Client: What is the starting design, and how does it sit on its target?

Consultant: It is a 75-residue minibinder against ribonuclease P/MRP protein subunit POP5 from Rotaria. The structures and outcomes here are all computed predictions, with no binding measured.

The target sequence is: MVRIKRRYFVFQFHFNSNPTIIIKSSNIHTTFETMISRLYGDIGLARFTRNLSIIYYNSSTHVAIVRCLRDDKHMLKTAATFISKLTIDQIECSIQTLHVGGSIRQCKKYLVNYCIEQLISMNSQSINQNKTTSHFSKEQLILRS

The starting binder is: SSPPPLFFKSSKGSWKKMVDMLVDLLEDFLQDDDDDDSEEDKEFIEEIIEKAEKIGDFDGGPVIKKIVKKLKKKR

Here is the predicted structure of the unmutated complex.
């Protein structure tokens, strides 16, 4: 009858080289479970995994939303810091925490804004930093082909 | 690496991936949200419309314009 309070982490995965396989939510889930088991043992893992869930994973951008209990927030953050590879194929990576929200909706709003800010930044850099002096439009056409 | 500074700094792939993710998130947001959850949601949508229009006619612009039309219709 206790209200379950949860937290949602927005993670960006960075890979040393682009993975040659499609990474799925289950691969992310197993990687966190393995690290939690290493850090906190079987008892910590049993507690942690009841509420561990990969709510969202984008296999192109490698952005994830991961759920945990509020009280396990520090365990999840620590696990993300220590993870240096996925369990699948031992693919080397690092994890960046972009945001921590109280709901899936808050995290999705964060990501919408994050995407837009990134797109605006890329567009501004294209205009601002120059490169009108280096046949900018011709090279842009070539690269699109 | 030596990026040509801007529009080709690995960002050709990054731009498309960001546009695709943005579209997916917005469509999920619009599709499941027939209840007007709050004035905060309305303010958020207005802010996103304004920012999205600043992205302009760079690569992916038609897709962004389509999403902006959906957002304006929803509000």

The binder's second and third helices lie along a target helix running from Arg105 to Ser126. Binder residues such as Met18, Leu22, Phe44 and Ile48 cover its nonpolar stretch around Val112, Cys115, Ile116 and Leu119, while binder aspartates pair with Arg105, Lys108 and Lys109. This design is the current lead until a trial beats it.

Client: What does Asp41Glu + Asp59Lys do to the binder? Asp41, in the third helix, forms salt bridges with the target's Arg105 and Lys109, while loop residue Asp59 has no lasting contact.

Consultant: The prediction is about level with the current lead, which stays. The binder shifts, Glu41 keeps both bridges, and Lys59 only grazes the target's Asn123. Long, flexible basic partners can probably accommodate either acid.

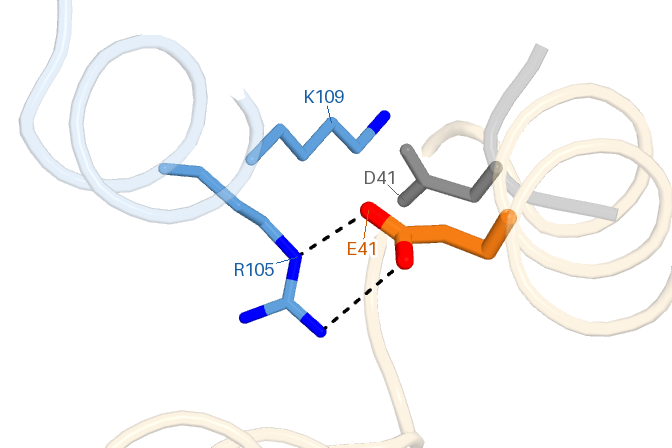
Asp41Glu is shown by the target's Arg105 and Lys109, with the old side chain gray, the new one orange and target residues blue. Only one of the repeated predictions is pictured each time, with dashes for its possible hydrogen bonds; a bond that most other predictions lack is treated as absent in the text.

Client: And Asp28Glu + Asp37Asn? Asp28, in the second helix, pairs with the target's Lys108, and loop residue Asp37 with Arg105.

Consultant: Predicted binding is essentially unchanged. In a shifted pose, Glu28 holds its bridge and binder Ile55 reaches Ile116, but neutral Asn37 hardly meets Arg105. That bridge may be dispensable with other acids nearby.

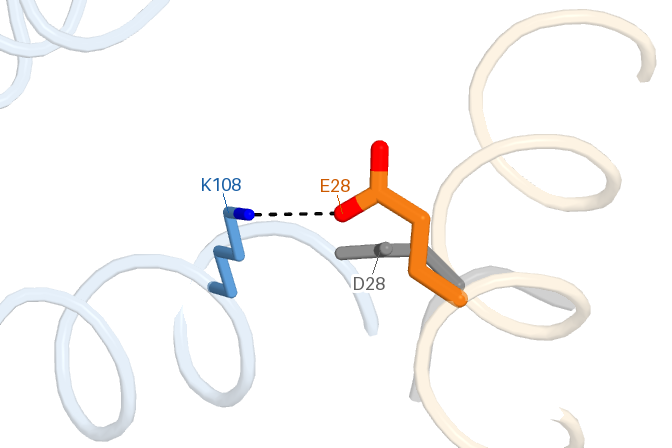
Asp28Glu is shown with the target's Lys108.

Client: What about Glu27Ile + Lys51Asn? Glu27 has no regular partner. Lys51, in the third helix, hydrogen-bonds to the target's Asn113, rests on Ile116 and pairs with Glu117.

Consultant: It comes out neither ahead nor behind in the prediction. Ile27 stays free, and the shorter Asn51 merely brushes Asn113, Ile116 and Ile120. The binder moves and its Lys54 settles against Ile120, perhaps compensating.

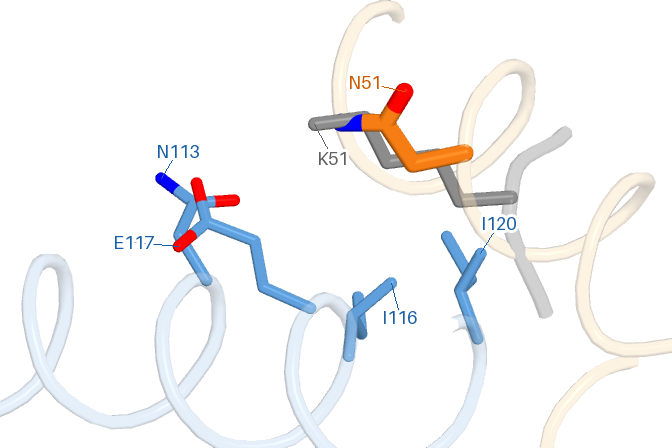
Lys51Asn is shown among the target's Asn113, Ile116, Glu117 and Ile120.

Client: How does Phe8Tyr + Asp28Ser fare? Phe8, in the first helix, skims the target's Leu143, and Asp28 has its bridge to Lys108.

Consultant: The expected binding is about the same. The binder repositions, Tyr8 has no stable contact, Ser28 hydrogen-bonds to Lys108, and Ile55 meets Ile116. A polar partner for Lys108 seems sufficient, even uncharged.

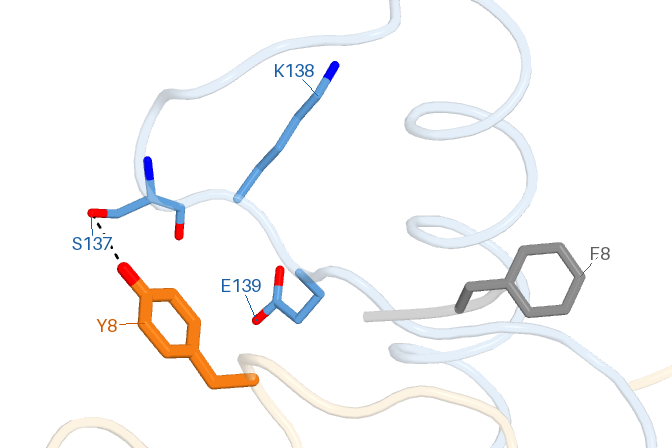
Phe8Tyr is shown near the target's Ser137, Lys138 and Glu139, with the old binder laid onto the new pose.

Client: What happens with Pro5Leu + Trp15Met? Pro5 sits in the first helix, clear of the target, and Trp15, in the second, lies against the target's Leu119, Met122 and Asn123.

Consultant: This comes out ahead in the prediction and becomes the current lead, carrying both mutations forward. Leu5 remains off the interface, and Met15 touches Met122 and Asn123. As the binder resettles, Ser14 gains Met122 and Ile55 gains Ile116, which Lys51 releases. Flexible methionine may allow a closer fit, or leucine may steady the first helix; the trial cannot separate them.

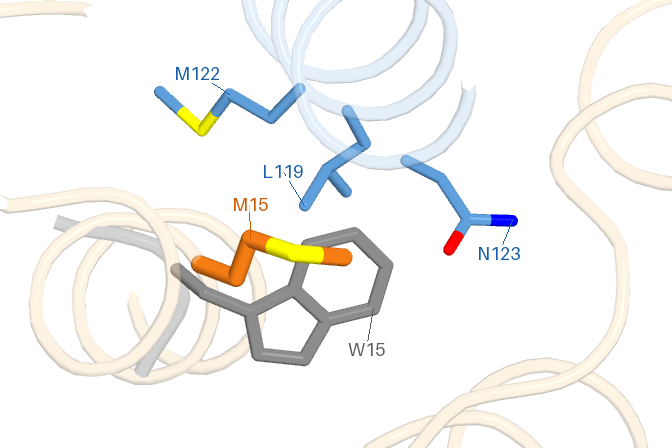
Trp15Met is shown beside the target's Leu119, Met122 and Asn123.

Client: What of Asp32Glu + Ile48Ala? Loop residue Asp32 pairs with the target's Arg105 in the current lead, and Ile48, in the third helix, covers Val112 and Ile116.

Consultant: The variant is expected to be a weaker binder and is set aside. Glu32 preserves the bridge, but Ala48 scarcely reaches either nonpolar partner. Lost packing is the likelier cause, even though binder Leu25 picks up Lys108 and Lys51 regains Ile116.

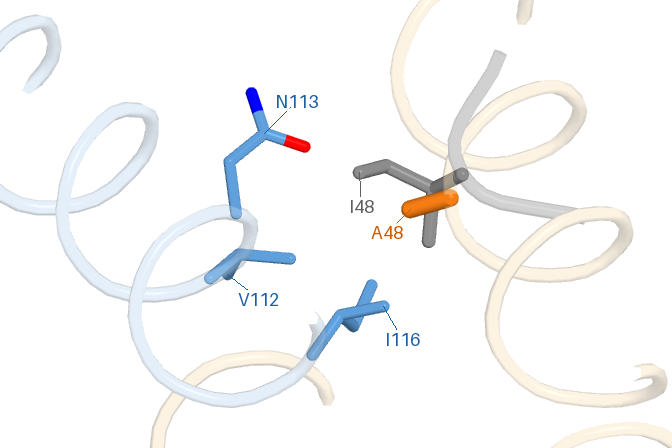
Ile48Ala is shown facing the target's Val112, Asn113 and Ile116.

Client: And Ser14Leu + Leu22Tyr, both in the second helix? Ser14 touches the target's Met122, and Leu22 nestles among Val112, Cys115 and Ile116.

Consultant: That falls far behind the current lead in the prediction. Both new side chains keep the same partners, but the binder is displaced: Leu25 loses Val112, while Lys51 meets Ile116 and Ile120. Tyrosine may be too bulky and polar for this central spot, though Leu14 could contribute.

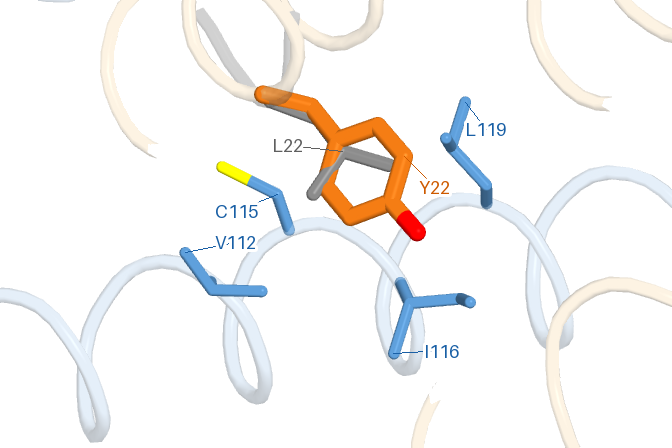
Leu22Tyr is shown with the target's Val112, Cys115, Ile116 and Leu119.

Client: How about Phe44Leu + Ile55Leu, in the third helix? Phe44 leans on the target's Lys109 and Val112. Ile55 contacts Ile116, Leu119 and Ile120, and its backbone hydrogen-bonds to Asn123.

Consultant: A weaker binder is expected. In an altered pose, Leu44 loses Val112, and Leu55 loses Ile116 and the hydrogen bond, although Lys51 returns to Ile116. Both replacements are nonpolar, so size and shape probably matter too.

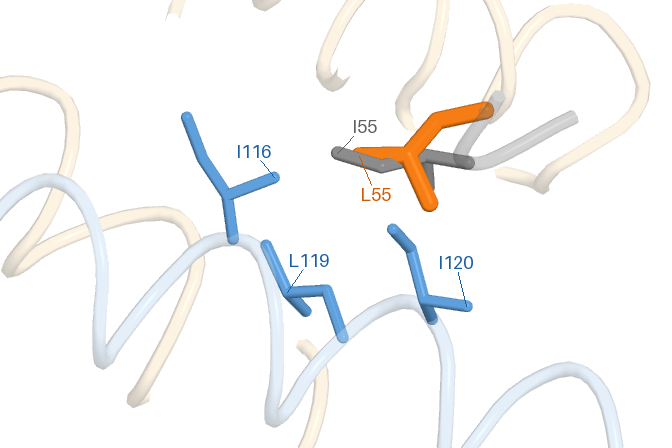
Ile55Leu is shown against the target's Ile116, Leu119 and Ile120.

Client: What if the combination is Glu40Ser + Phe44Leu? Glu40, also in the third helix, only skims the target's Lys109, while Phe44 spans Lys109 and Val112.

Consultant: It too comes out behind in the prediction. Ser40 loses touch, and Leu44 again misses Val112. Binder Phe29 and Asp41 both let go of Lys109, while Lys51 regains Ile116. The shared mutation suggests that the ring's reach matters, although neither trial isolates it.

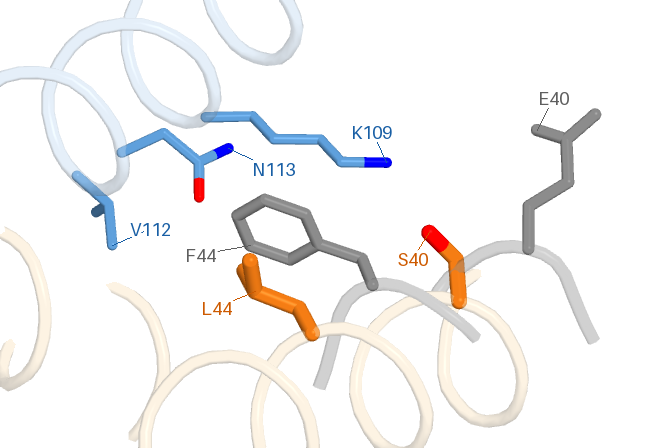
Phe44Leu and Glu40Ser are shown near the target's Lys109, Val112 and Asn113.

Client: What does Phe29Asn + Lys51Glu do? Phe29, in the second helix, lies along the target's Arg105 and Lys109, and Lys51 bonds with Asn113 and Glu117.

Consultant: This is expected to be a much weaker binder. Asn29 makes no lasting contact, and Glu51 touches only Ile116. The binder moves, separating its Met21 from Tyr56, Asp41 from Lys109, and Ile55's backbone from Asn123. Since asparagine was tolerated at 51, losing lysine seems an insufficient explanation; repulsion from Glu117 or the missing ring could be responsible.

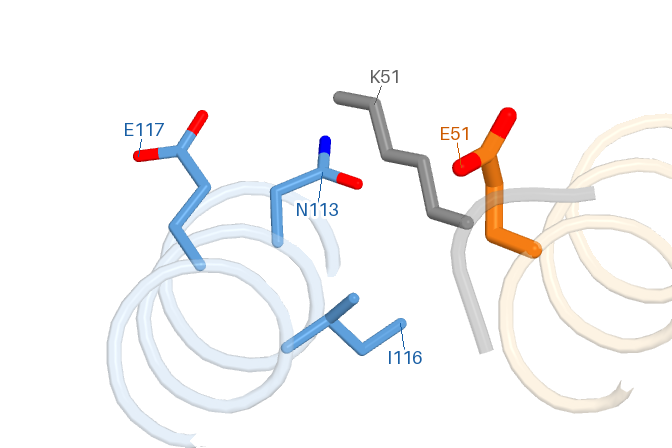
Lys51Glu is shown with the target's Asn113, Ile116 and Glu117.

Client: And Met18Tyr + Asp57Pro? Met18, in the second helix, contacts the target's Cys115, Gln118 and Leu119, while loop residue Asp57 grazes Asn123.

Consultant: The pair is expected to give a stronger binder, and both mutations join the current lead. Tyr18 keeps methionine's partners and adds Thr61 and Met122, while Pro57's backbone hydrogen-bonds to Asn123. Binder Lys17 gains Thr61, Met21 gains Leu111 and Leu25 gains Lys108, though Phe29 leaves Lys109. The ring plausibly links the target's helix and neighboring loop, and proline may stiffen the binder's loop. Either could account for the gain.

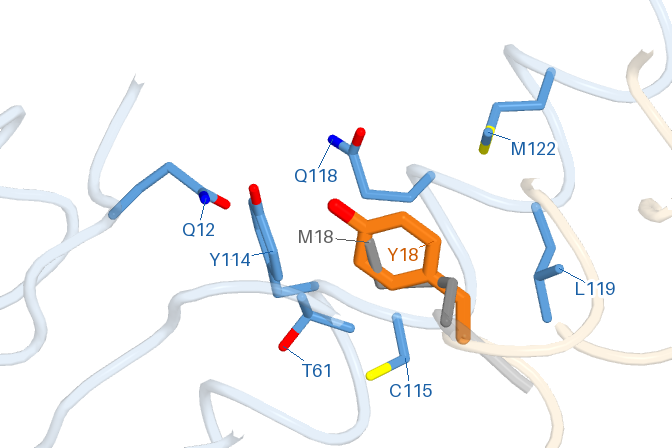
Met18Tyr is shown among the target's Gln12, Thr61, Tyr114, Cys115, Gln118, Leu119 and Met122.

Client: How does Leu22Thr + Gly56Glu compare? Leu22 sits on the target's Val112, Cys115 and Ile116, and loop residue Gly56 lightly touches Asn123.

Consultant: The prediction puts it behind the current lead. Thr22 retains only Ile116. Glu56 reaches Ile127 and Phe29 gains Lys108 and Lys109, but Ile55 loses Ile116, and the backbone bonds from Ile55 and Pro57 to Asn123 disappear. Threonine probably underfills the site, and replacing glycine may distort the loop.

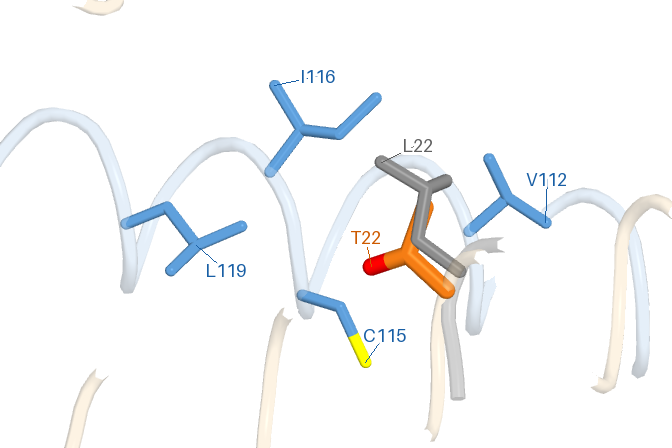
Leu22Thr is shown by the target's Val112, Cys115, Ile116 and Leu119.

Client: What about Gly56Ala + Phe58Trp, in that same loop? Gly56 brushes the target's Asn123, and Phe58 now rests on Leu119.

Consultant: Expect a weaker binder. Ala56 has no regular contact and Trp58 keeps Leu119, but the same backbone bonds to Asn123 vanish. Both glycine replacements coincide with that loss, suggesting the loop needs glycine's conformational freedom, though tryptophan's bulk may also count.

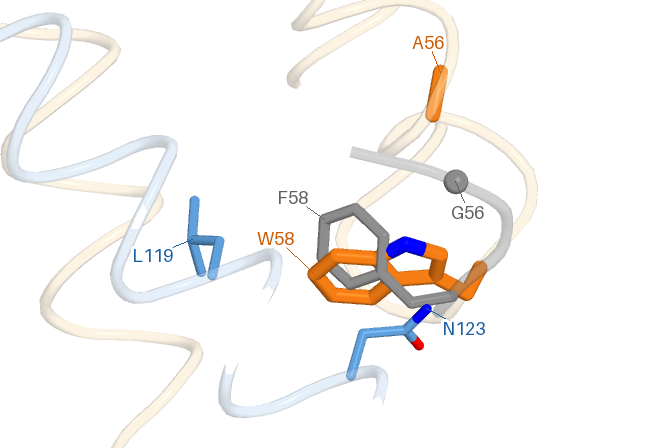
Phe58Trp and Gly56Ala are shown near the target's Leu119 and Asn123.

Client: And Asp35Glu + Glu40Asp? Loop residue Asp35 lies against the target's Arg105 in a salt bridge, and Glu40 just reaches Lys109.

Consultant: The prediction hardly changes, so the current lead stays. Glu35 drifts out of contact, and Asp40 still only skims Lys109. Binder Asp32 and Asp41 also pair with Arg105, which may make this bridge redundant.

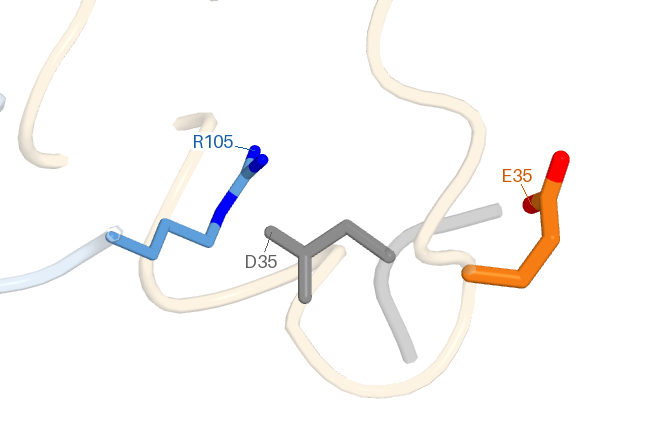
Asp35Glu is shown with the target's Arg105.

Client: What comes of Leu26Arg + Phe29Leu, in the second helix? Leu26 touches the target's Val112, and Phe29 lies on Arg105.

Consultant: It comes out far behind in the prediction. Arg26 finds no steady partner, and Leu29 switches to Lys108. Binder Leu22 and Ile55 lose Ile116, and Asp32 loses Arg105, while Lys51 gains Ile120, Ile55 meets Asn123 and Ile64 reaches Ile116. Arginine likely suits a nonpolar patch beside basic residues poorly, but this trial also removes the ring at 29.

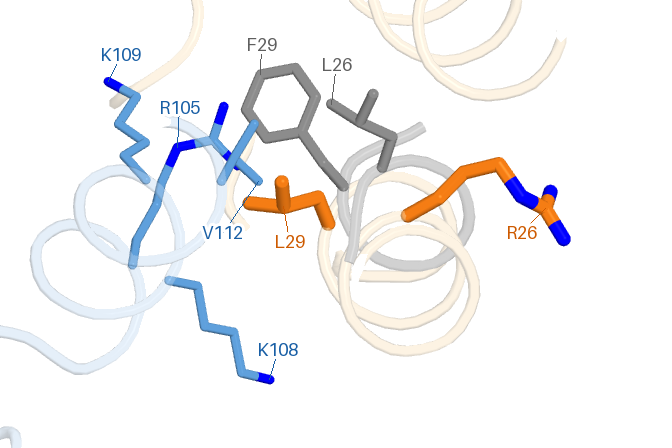
Phe29Leu and Leu26Arg are shown near the target's Arg105, Lys108, Lys109 and Val112.

Client: How about Tyr18Pro + Lys51Asn? Tyr18 contacts the target's Thr61, Cys115, Gln118, Leu119 and Met122, and Lys51 engages Asn113, Ile116 and Glu117.

Consultant: A much weaker binder is expected. Pro18 keeps only Leu119, and Asn51 makes glancing contacts. As the binder shifts, Lys17 loses Thr61, while Phe8 finds Gln118 and Phe29 finds Lys108 and Lys109. With Asn51 tolerated earlier, proline is the likelier cause: it removes the ring and tends to disrupt helices.

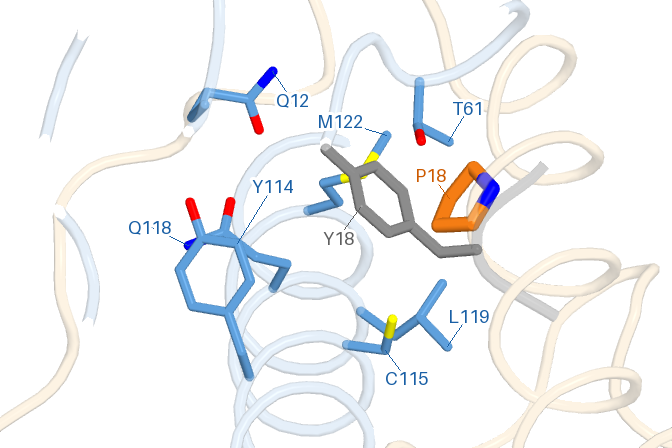
Tyr18Pro is shown among the target's Gln12, Thr61, Tyr114, Cys115, Gln118, Leu119 and Met122.

Client: And Ser11Leu + Phe58Tyr? Ser11, in the second helix, grazes the target's Met122 and Ser126, and Phe58 rests on Leu119.

Consultant: This lands far behind the current lead in the prediction. Leu11 meets Ser126, Tyr58 only brushes Leu119 and Asn123, and Lys17 loses Thr61. Tyrosine's hydroxyl may fit poorly, but these modest contact changes do not explain so large a drop.

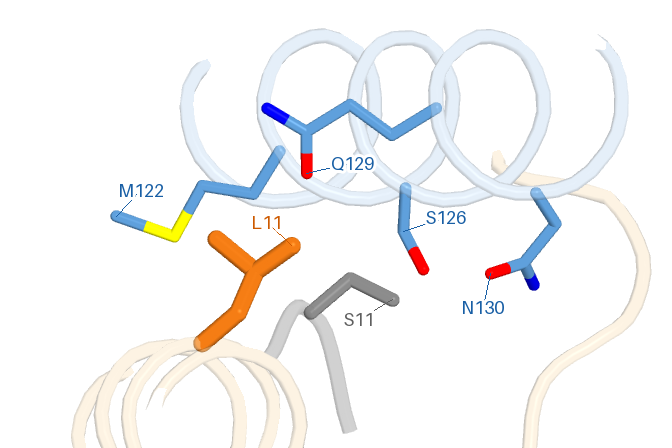
Ser11Leu is shown by the target's Met122, Ser126, Gln129 and Asn130.

Client: Which design is best overall?

Consultant: The one carrying Pro5Leu + Trp15Met + Met18Tyr + Asp57Pro. It comes out far ahead of the start in the prediction, with a confidently modelled interface.

Its sequence is: SSPPLLFFKSSKGSMKKYVDMLVDLLEDFLQDDDDDDSEEDKEFIEEIIEKAEKIGPFDGGPVIKKIVKKLKKKR

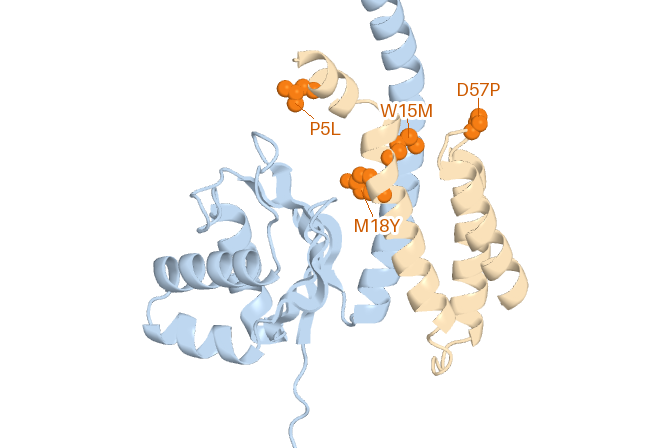
The final complex is shown with the target pale blue, the binder pale orange and side chains differing from the start as orange spheres.

Client: So what does this target want from a binder?

Consultant: With the caution that every mutation came paired, the predictions favor well-fitted nonpolar cover from the target's Val112 to Ile120: binder Leu22, Leu25, Leu26, Phe44, Ile48 and Ile55. Toward Met122 and the target's Thr61 loop, they favor flexible Met15 and aromatic Tyr18, with Met21 alongside. They also favor Gly56, Pro57 and Phe58, a loop that offers backbone to Asn123 and a ring to Leu119.

The basic patch of Arg105, Lys108 and Lys109 suits Phe29 surrounded by acids, whose exact identities seem to matter little. The predictions argue against shrinking positions 44 or 48, putting tyrosine or threonine at 22, replacing Phe29, Gly56 or Phe58, and introducing proline at 18, arginine at 26, or an acid at 51 facing the target's Glu117.